The target is a putative periplasmic protein from Enterobacteriaceae.

Target sequence: MAAPLAFSVSAQPLTDVEYISVSAVSATPSMLEDAIARLAQSKQASSWKITSMRIDNTGYATAILYK

Starting nanobody, numbered sequentially along the chain: EVQLLESGGGEVQPGGSLRLSCAASGFTVSDNYMSWYRQAPGKQREWVSTIDRDGNTNYAESVKGRFTISRDNAKNTLYLQMSSLRAEDTAVYYCAAALTSSGGLGGRIYWGQGTLVTVKP

In silico complex, binder last:
Amino acid sequence: MAAPLAFSVSAQPLTDVEYISVSAVSATPSMLEDAIARLAQSKQASSWKITSMRIDNTGYATAILYK
Amino acid sequence: EVQLLESGGGEVQPGGSLRLSCAASGFTVSDNYMSWYRQAPGKQREWVSTIDRDGNTNYAESVKGRFTISRDNAKNTLYLQMSSLRAEDTAVYYCAAALTSSGGLGGRIYWGQGTLVTVKP
């Protein structure tokens, strides 16, 4: 599964956080979790937290990356 | 305690080969996303290669065909086999792990200390 949503930092938060989202057709929860972990690593975050996840025909998840 | 310990760096001539190792403790390498990154003097840290939990590998275009990421589950160790080394491969190489928290709702990135690879004639 290739779901390459590469984001540049869009808004400068008051803390070192970045908000991301991922989506994929027919995604499982673990596929979305894996995509978020890969994005966190590629963006050199120290940690992340998944803030929402929706599994319909299109899987969708949001997360906060802490830098 | 989670630890990542890189080794295997050193000086090598152009065209040479090295194998880097990243010994992990406190977690299981095959259960997590493992990556190699590198940072050359005066440059930003850049991604080199990743092996995912299913064993799928990906490489930066600049190293495809020359570097191979692998792991040894018995030794709980990640490897980077580097061949056809060039001067531009000179960098400190870092092992990184993305470990999920219990429940899968978040996680943390751990980095090793780095191992220096110098390609010199």
């Amino acid at each position: 599964m290739a779901a390459p949503l590469a984001f540049s930092v869009s808004a400068q938060p008051l803390t070192d956080v970045e908000y991301i989202s991922v989506s994929a057709v027919s995604a499982t929860p673990s596929m979305l979790e894996d995509a978020i972990a890969r994005l966190a690593q590629s963006k050199q975050a120290s940690s992340w937290k998944i803030t929402s996840m929706r599994i319909d025909n299109t899987g969708y998840a949001t997360a906060i990356l802490y830098k | 305690e989670v630890q990542l310990l890189e080794s295997g760096g050193g000086e090598v001539q152009p065209g040479g080969s090295l194998r880097l190792s990243c010994a992990a403790s406190g977690f299981t390498v095959s259960d997590n996303y493992m990556s190699w990154y590198r940072q050359a003097p005066g440059k930003q840290r850049e991604w080199v290669s990743t092996i995912d939990r299913d064993g799928n590998t990906n490489y930066a275009e600049s190293v495809k065909g020359r570097f191979t990421i692998s792991r040894d589950n018995a030794k709980n160790t990640l490897y980077l086999q580097m061949s056809s080394l060039r001067a531009e491969d000179t960098a400190v190489y870092y092992c990184a792990a993305a470990l999920t928290s219990s429940g899968g709702l978040g996680g943390r990135i751990y980095w090793g200390q780095g191992t220096l690879v110098t390609v010199k004639p």

All structures and binding outcomes here are computed predictions, untested by experiment.

## Round 1

Would you keep the D31R/Y33T/R108P variant or drop it?

Result: Drop it; predicted binding suffers. In the starting binder, CDR1's Tyr33 hydrogen-bonds to target Asp34 and Arg38, CDR3's Arg108 rests against target Ser47, and CDR1's Asp31 has no steady partner. The variant cannot be placed reliably on the target, and no single change can be blamed.

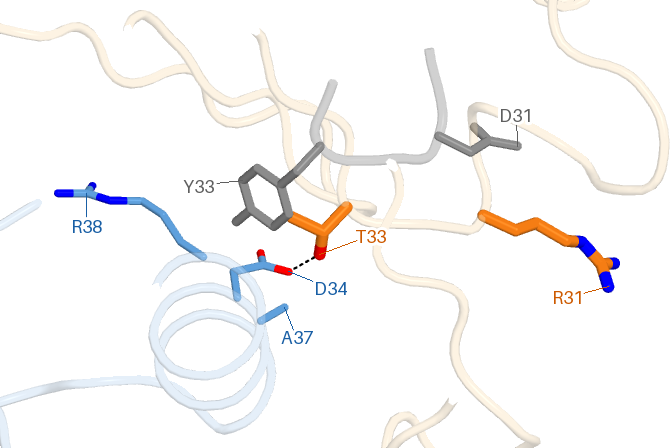
Y33T and D31R near target Asp34, Ala37 and Arg38, with old side chains gray, new ones orange and target residues blue. In every panel, a dashed line is a polar contact in that particular model; the text follows the consensus of the predictions, so the two can differ.

## Round 2

What is the net effect of T100F on binding?

Result: A large predicted gain, making this the running best. In CDR3, Thr100 packs against target Trp48, while Phe100 also reaches Glu33 and Ala37 on the target's helix. The larger, nonpolar ring probably fills the space between helix and strand better.

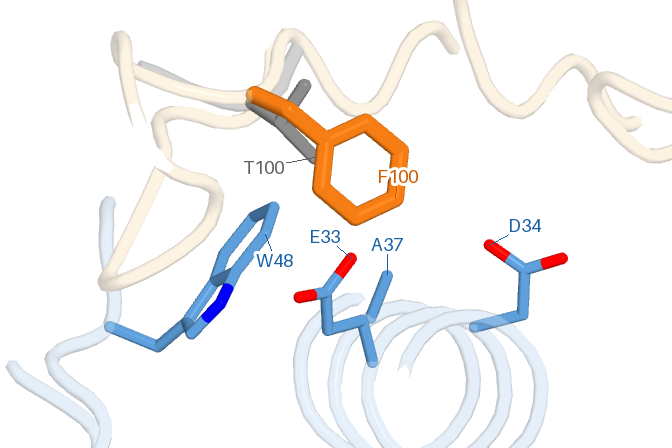
T100F beside target Glu33, Asp34, Ala37 and Trp48.

## Round 3

Is the R53D/F100Y/G104M variant a stronger binder than the running best?

Result: No, it is predicted to be much weaker, with no dependable binding arrangement. CDR2's Arg53 forms salt bridges with target Glu33 and Asp34, which might repel an aspartate. The added hydroxyl at binder position 100 and the bulk at CDR3 position 104 could also contribute.

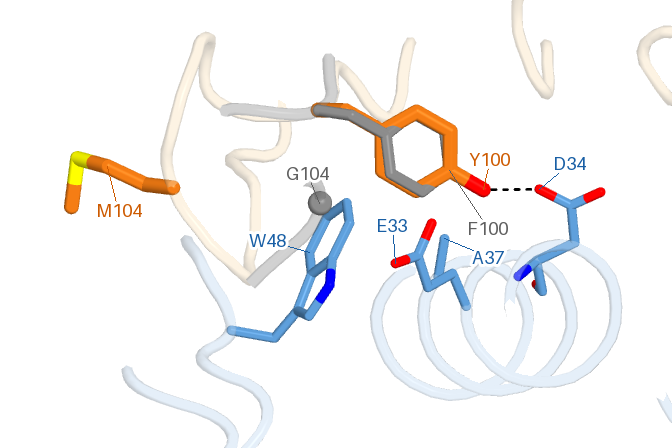
F100Y and G104M with target Glu33, Asp34, Ala37 and Trp48.

## Round 4

What does Y33W/G104A/G107V do to the interaction with the target?

Result: It greatly loosens the predicted interaction, leaving the binder's placement uncertain. All three residues grow. Binder Tyr33 already lies against the target helix, and Gly107 makes a backbone hydrogen bond with target Trp48, so crowding at either site is plausible.

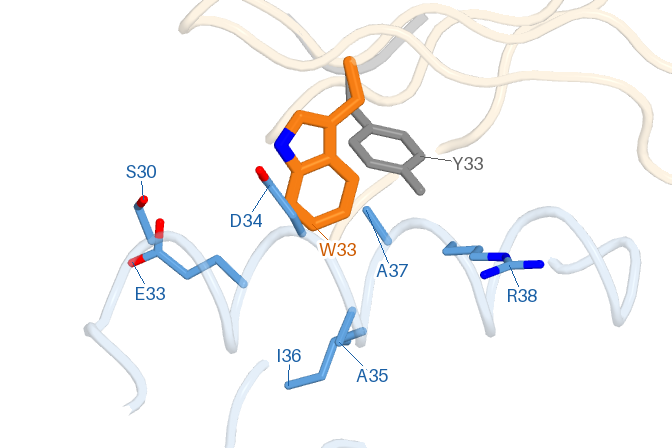
Y33W overlaid on the earlier design's pose, near target Asp34, Ala37 and Arg38.

## Round 5

Does the N58D/R108E variant bind more tightly than the running best?

Result: Yes, it is predicted to bind more tightly, and both changes carry forward. In CDR2, Asn58 has no steady partner, whereas Asp58 forms a salt bridge with target Arg38. Binder position 108 only grazes the target strand with either charge. The new bridge is the likelier explanation, though neither change is tested alone.

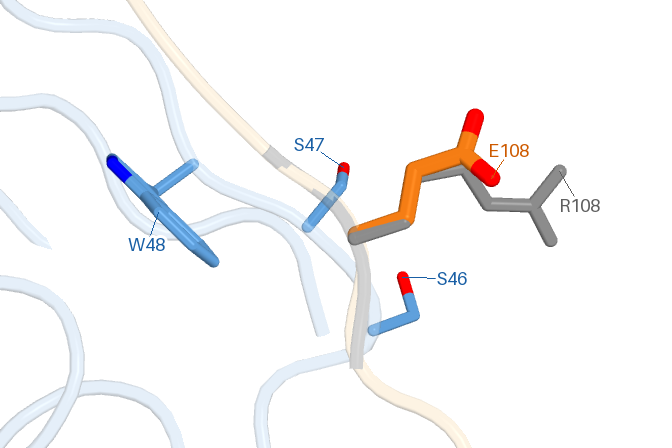
R108E beside target Ser46, Ser47 and Trp48.

## Round 6

Would you keep or drop G106F/E108L?

Result: Either way; predicted binding hardly shifts, and the running best stays. In CDR3, Phe106 leans on target Lys49, which glycine only brushed, while Leu108 remains as peripheral as the glutamate it replaces. Extra contact need not bring a benefit.

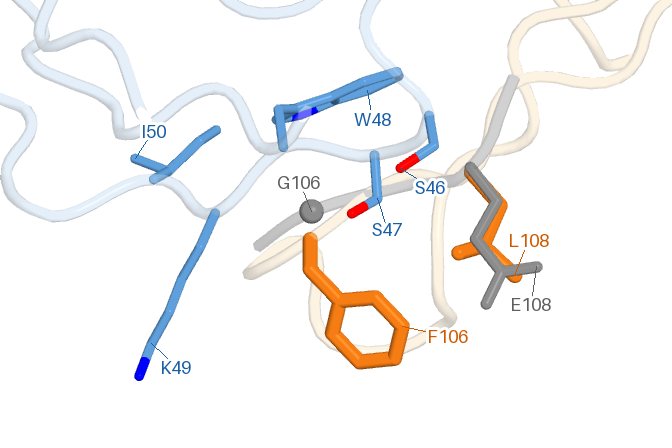
E108L and G106F along target Ser46 to Ile50.

## Round 7

What is the net effect of applying D58T/F100R to the running best?

Result: A large loss in predicted binding. Binder Thr58 gives up the salt bridge to target Arg38. Binder Arg100 gains one with target Asp34 but loses the ring's packing against Ala37 and Trp48. The new charge pair apparently cannot repay these combined losses.

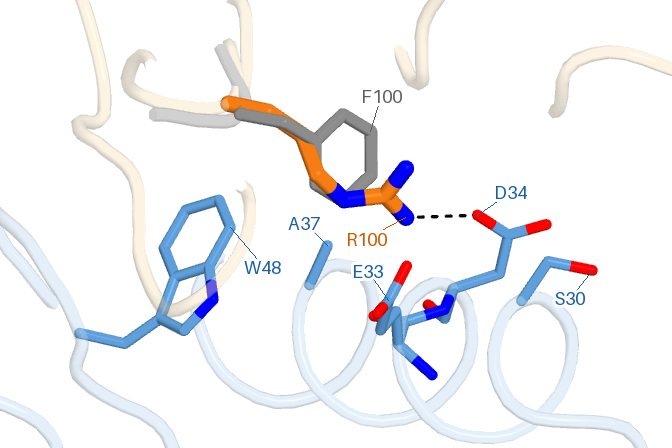
F100R among target Glu33, Asp34, Ala37 and Trp48.

## Round 8

Is Y33V/D54G/G103S a stronger binder than the running best?

Result: Yes, it is predicted to be stronger, and becomes the running best. Binder Val33 keeps tyrosine's packing against target Asp34 and Ala37, leaves Arg38, and hydrogen-bonds through its backbone to Gln41. CDR2 gains contacts: Thr50 with target Arg38, and Asp52 and the Arg53 backbone with target Asp34. Its Gly54 just brushes that aspartate, while CDR3's Ser103 has no steady partner. Less bulk at 33 and less negative charge at 54 may together let CDR2 settle closer.

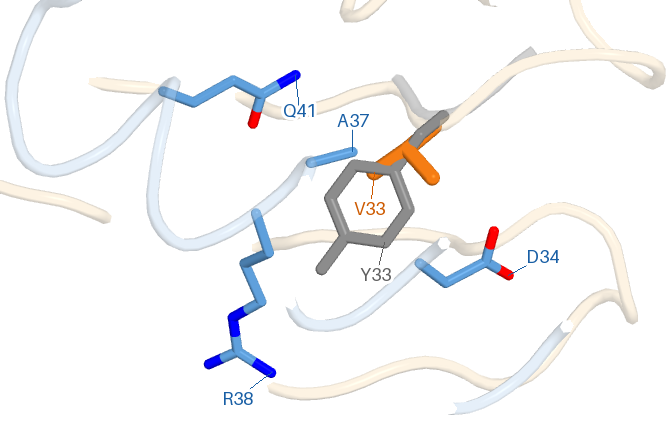
Y33V beside target Asp34, Ala37, Arg38 and Gln41.

## Round 9

What does A97H do to the interaction?

Result: It sharply loosens the modelled interaction. At the base of CDR3, both alanine and histidine scarcely touch target Gln41, so the contacts do not explain the loss.

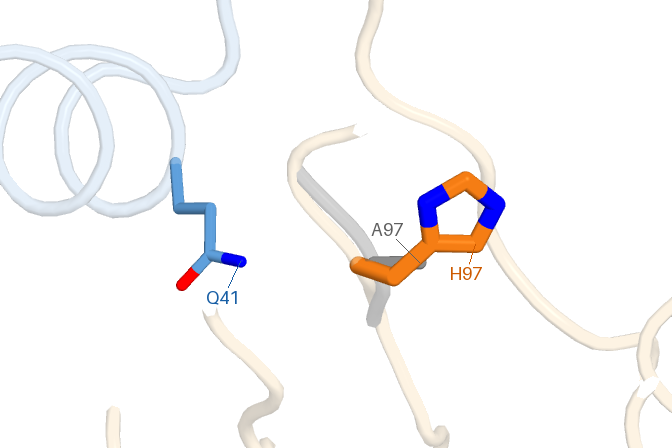
A97H near target Gln41.

## Round 10

Does the G107A variant bind the target more tightly?

Result: No; predicted binding is far weaker. Binder Ala107 presses against target Trp48 but loses glycine's backbone hydrogen bond to it. Elsewhere, binder Val33 and Tyr37 lose hydrogen bonds to the helix, and framework Trp47 picks up new contacts. Even a methyl group seems enough to disturb the strand pairing and shift the binder.

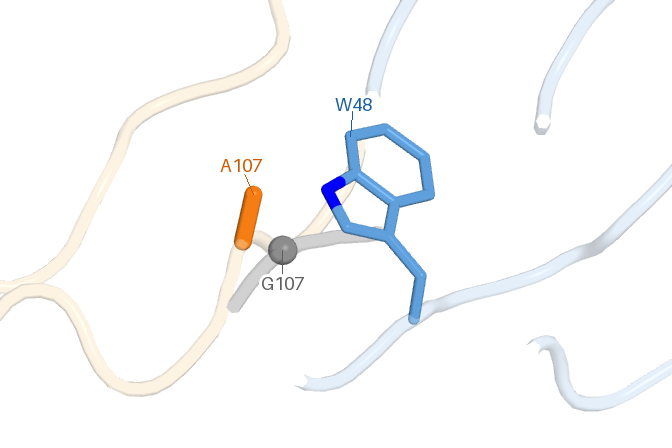
G107A beside target Trp48.

## Round 11

Would you keep the R53L/L105V/G106R variant or drop it?

Result: Drop it; predicted binding suffers badly, and no reliable complex emerges. Leucine cannot replace binder Arg53's salt bridges to target Glu33 and Asp34. In CDR3, Val105 alters a residue whose backbone pairs with target Ile50, and Arg106 might be repelled by target Lys49. These effects cannot be separated.

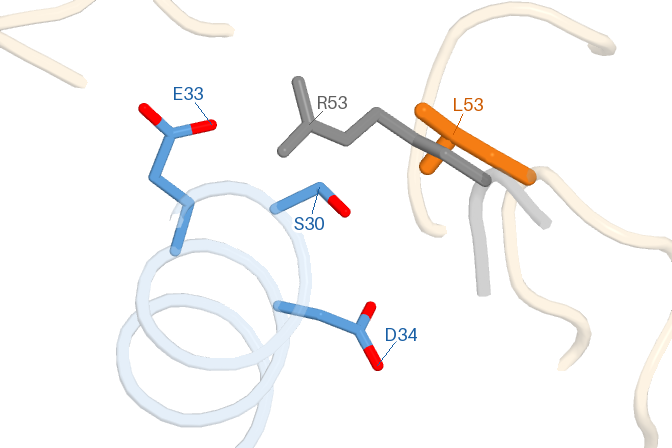
R53L near target Ser30, Glu33 and Asp34.

## Round 12

What net effect does S35G/R53S/L105G have on binding?

Result: A large predicted loss. CDR1's Ser35 hydrogen-bonds to target Gln41, and glycine forfeits that bond. Binder Ser53 hydrogen-bonds to target Asp34 but lacks arginine's salt bridges. Binder Gly105 retains the backbone bond to target Ile50, so the missing polar contacts are the more visible suspects.

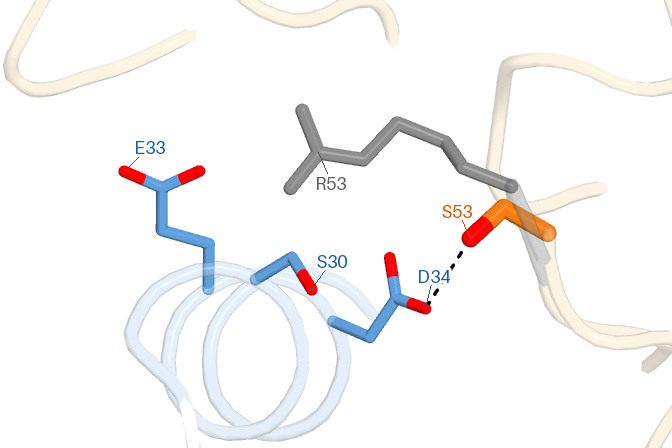
R53S near target Ser30, Glu33 and Asp34.

## Round 13

Is the T50Y/G107L variant a stronger binder than the running best?

Result: No, it is predicted to be far weaker, and its position on the target is unresolved. Leucine at binder position 107 probably obstructs the strand pairing, given the result with alanine. Tyrosine may also crowd the spot where binder Thr50 meets target Arg38.

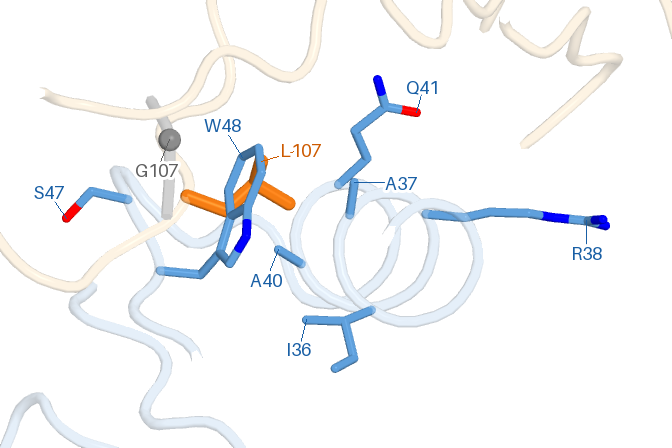
G107L overlaid on the earlier design's pose, near target Ala37, Ala40, Gln41 and Trp48.

## Round 14

What does S35Q/G104W/L105Y do to the interaction?

Result: Nothing notable; the predicted interaction holds, and the running best stays. Binder Gln35 preserves the hydrogen bond to target Gln41. Where glycine made little contact, binder Trp104 lies against target Lys49 and bonds to the Trp48 backbone. Binder Tyr105 keeps its backbone pairing and adds side-chain contacts with target Glu33, Ile50 and Met53. The contacts do not explain why these additions bring no gain.

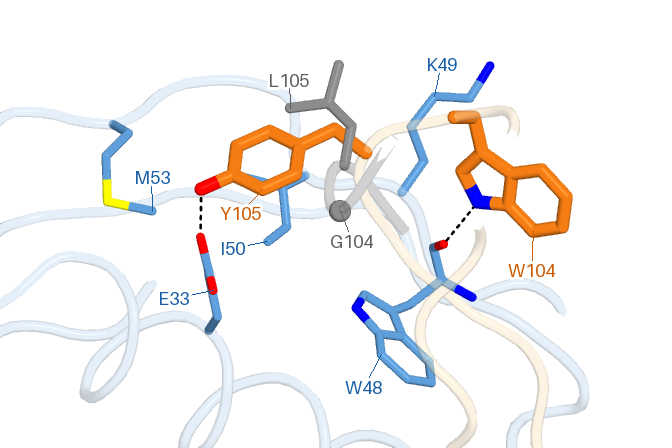
L105Y and G104W with target Glu33, Trp48, Lys49, Ile50 and Met53.

## Round 15

Does F100M/G104D/E108D bind more tightly than the running best?

Result: No; predicted binding is weaker. Binder Met100 touches the same residues as phenylalanine, Asp104 gains a salt bridge to target Lys49, and Asp108 stays at the margin. A flexible methionine may fill the site less well than a flat ring, though the other changes could share the blame.

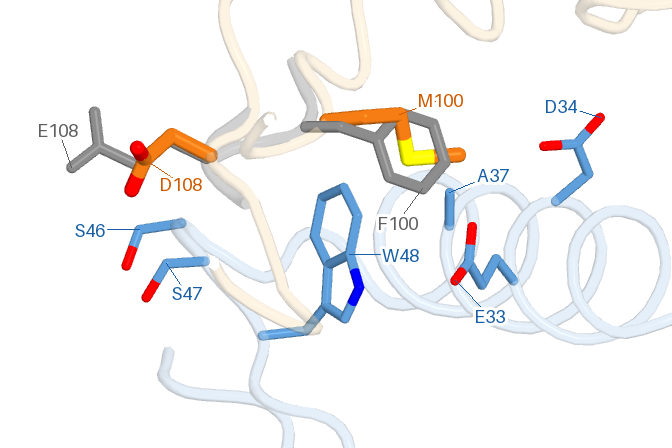
F100M and E108D with target Glu33, Asp34, Ala37 and Ser46 to Trp48.

## Round 16

Would you keep or drop R53L/F100K/L105V?

Result: Drop it; predicted binding falls steeply, with no trustworthy bound structure. Alongside the change at strand-pairing position 105, the binder loses Arg53's charge and trades Phe100's ring for a charged chain. Both substitutions probably suit their sites poorly, but neither is isolated here.

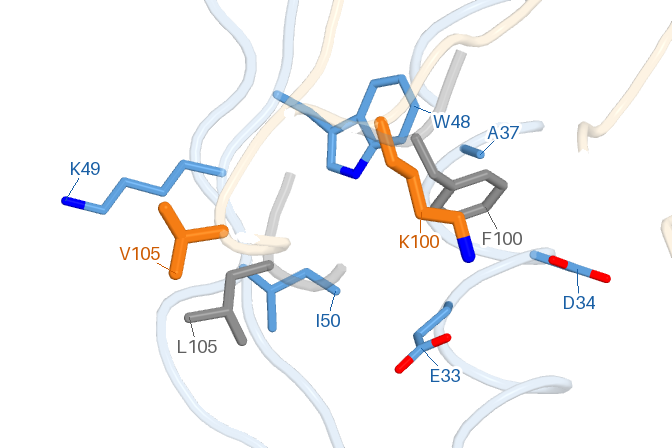
F100K and L105V overlaid on the earlier design's pose, near target Glu33, Ala37, Trp48 and Ile50.

## The final design

The overall best comes from round 8. It carries Y33V/D54G/N58D/T100F/G103S/R108E and is predicted to bind far better than the starting nanobody.

Final sequence: EVQLLESGGGEVQPGGSLRLSCAASGFTVSDNVMSWYRQAPGKQREWVSTIDRGGNTDYAESVKGRFTISRDNAKNTLYLQMSSLRAEDTAVYYCAAALFSSSGLGGEIYWGQGTLVTVKP

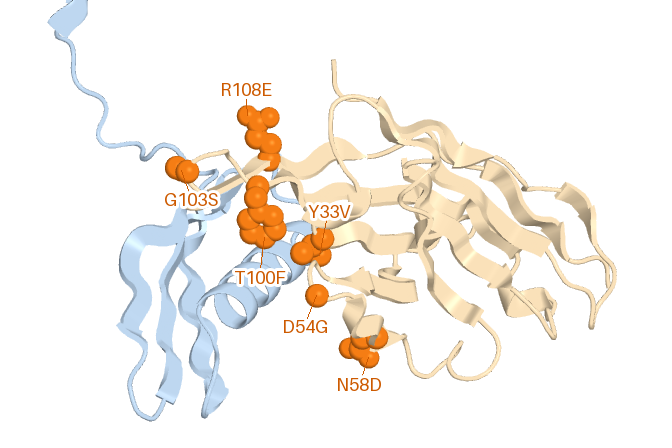
The final complex, with the target pale blue, the binder pale orange and side chains that differ from the start as orange spheres.

The predictions favor a binder that grips both the target's helix and its neighboring strand. Along the strand, binder Leu105, Gly107 and Ile109 pair backbones with target Ile50, Trp48 and Ser46. Glycine at binder position 107 and phenylalanine at 100, spanning target Ala37 and Trp48, have the clearest support, since single changes test both.

Along the helix, the favored designs match charges, with binder Arg53 facing target Glu33 and Asp34, and binder Asp58 facing target Arg38. They also have a hydrogen-bonding side chain at 35 for target Gln41, and the best combines a compact Val33 with Gly54. These preferences rest on grouped changes and are less certain. Framework Tyr37 and Trp47 add packing but are never varied.

The predictions argue against a side chain at binder position 107 or histidine at 97 and, more tentatively, against a positive charge at 100 or the loss of Arg53. Aromatic residues at 104 to 106 appear tolerated, but bring no expected gain in binding.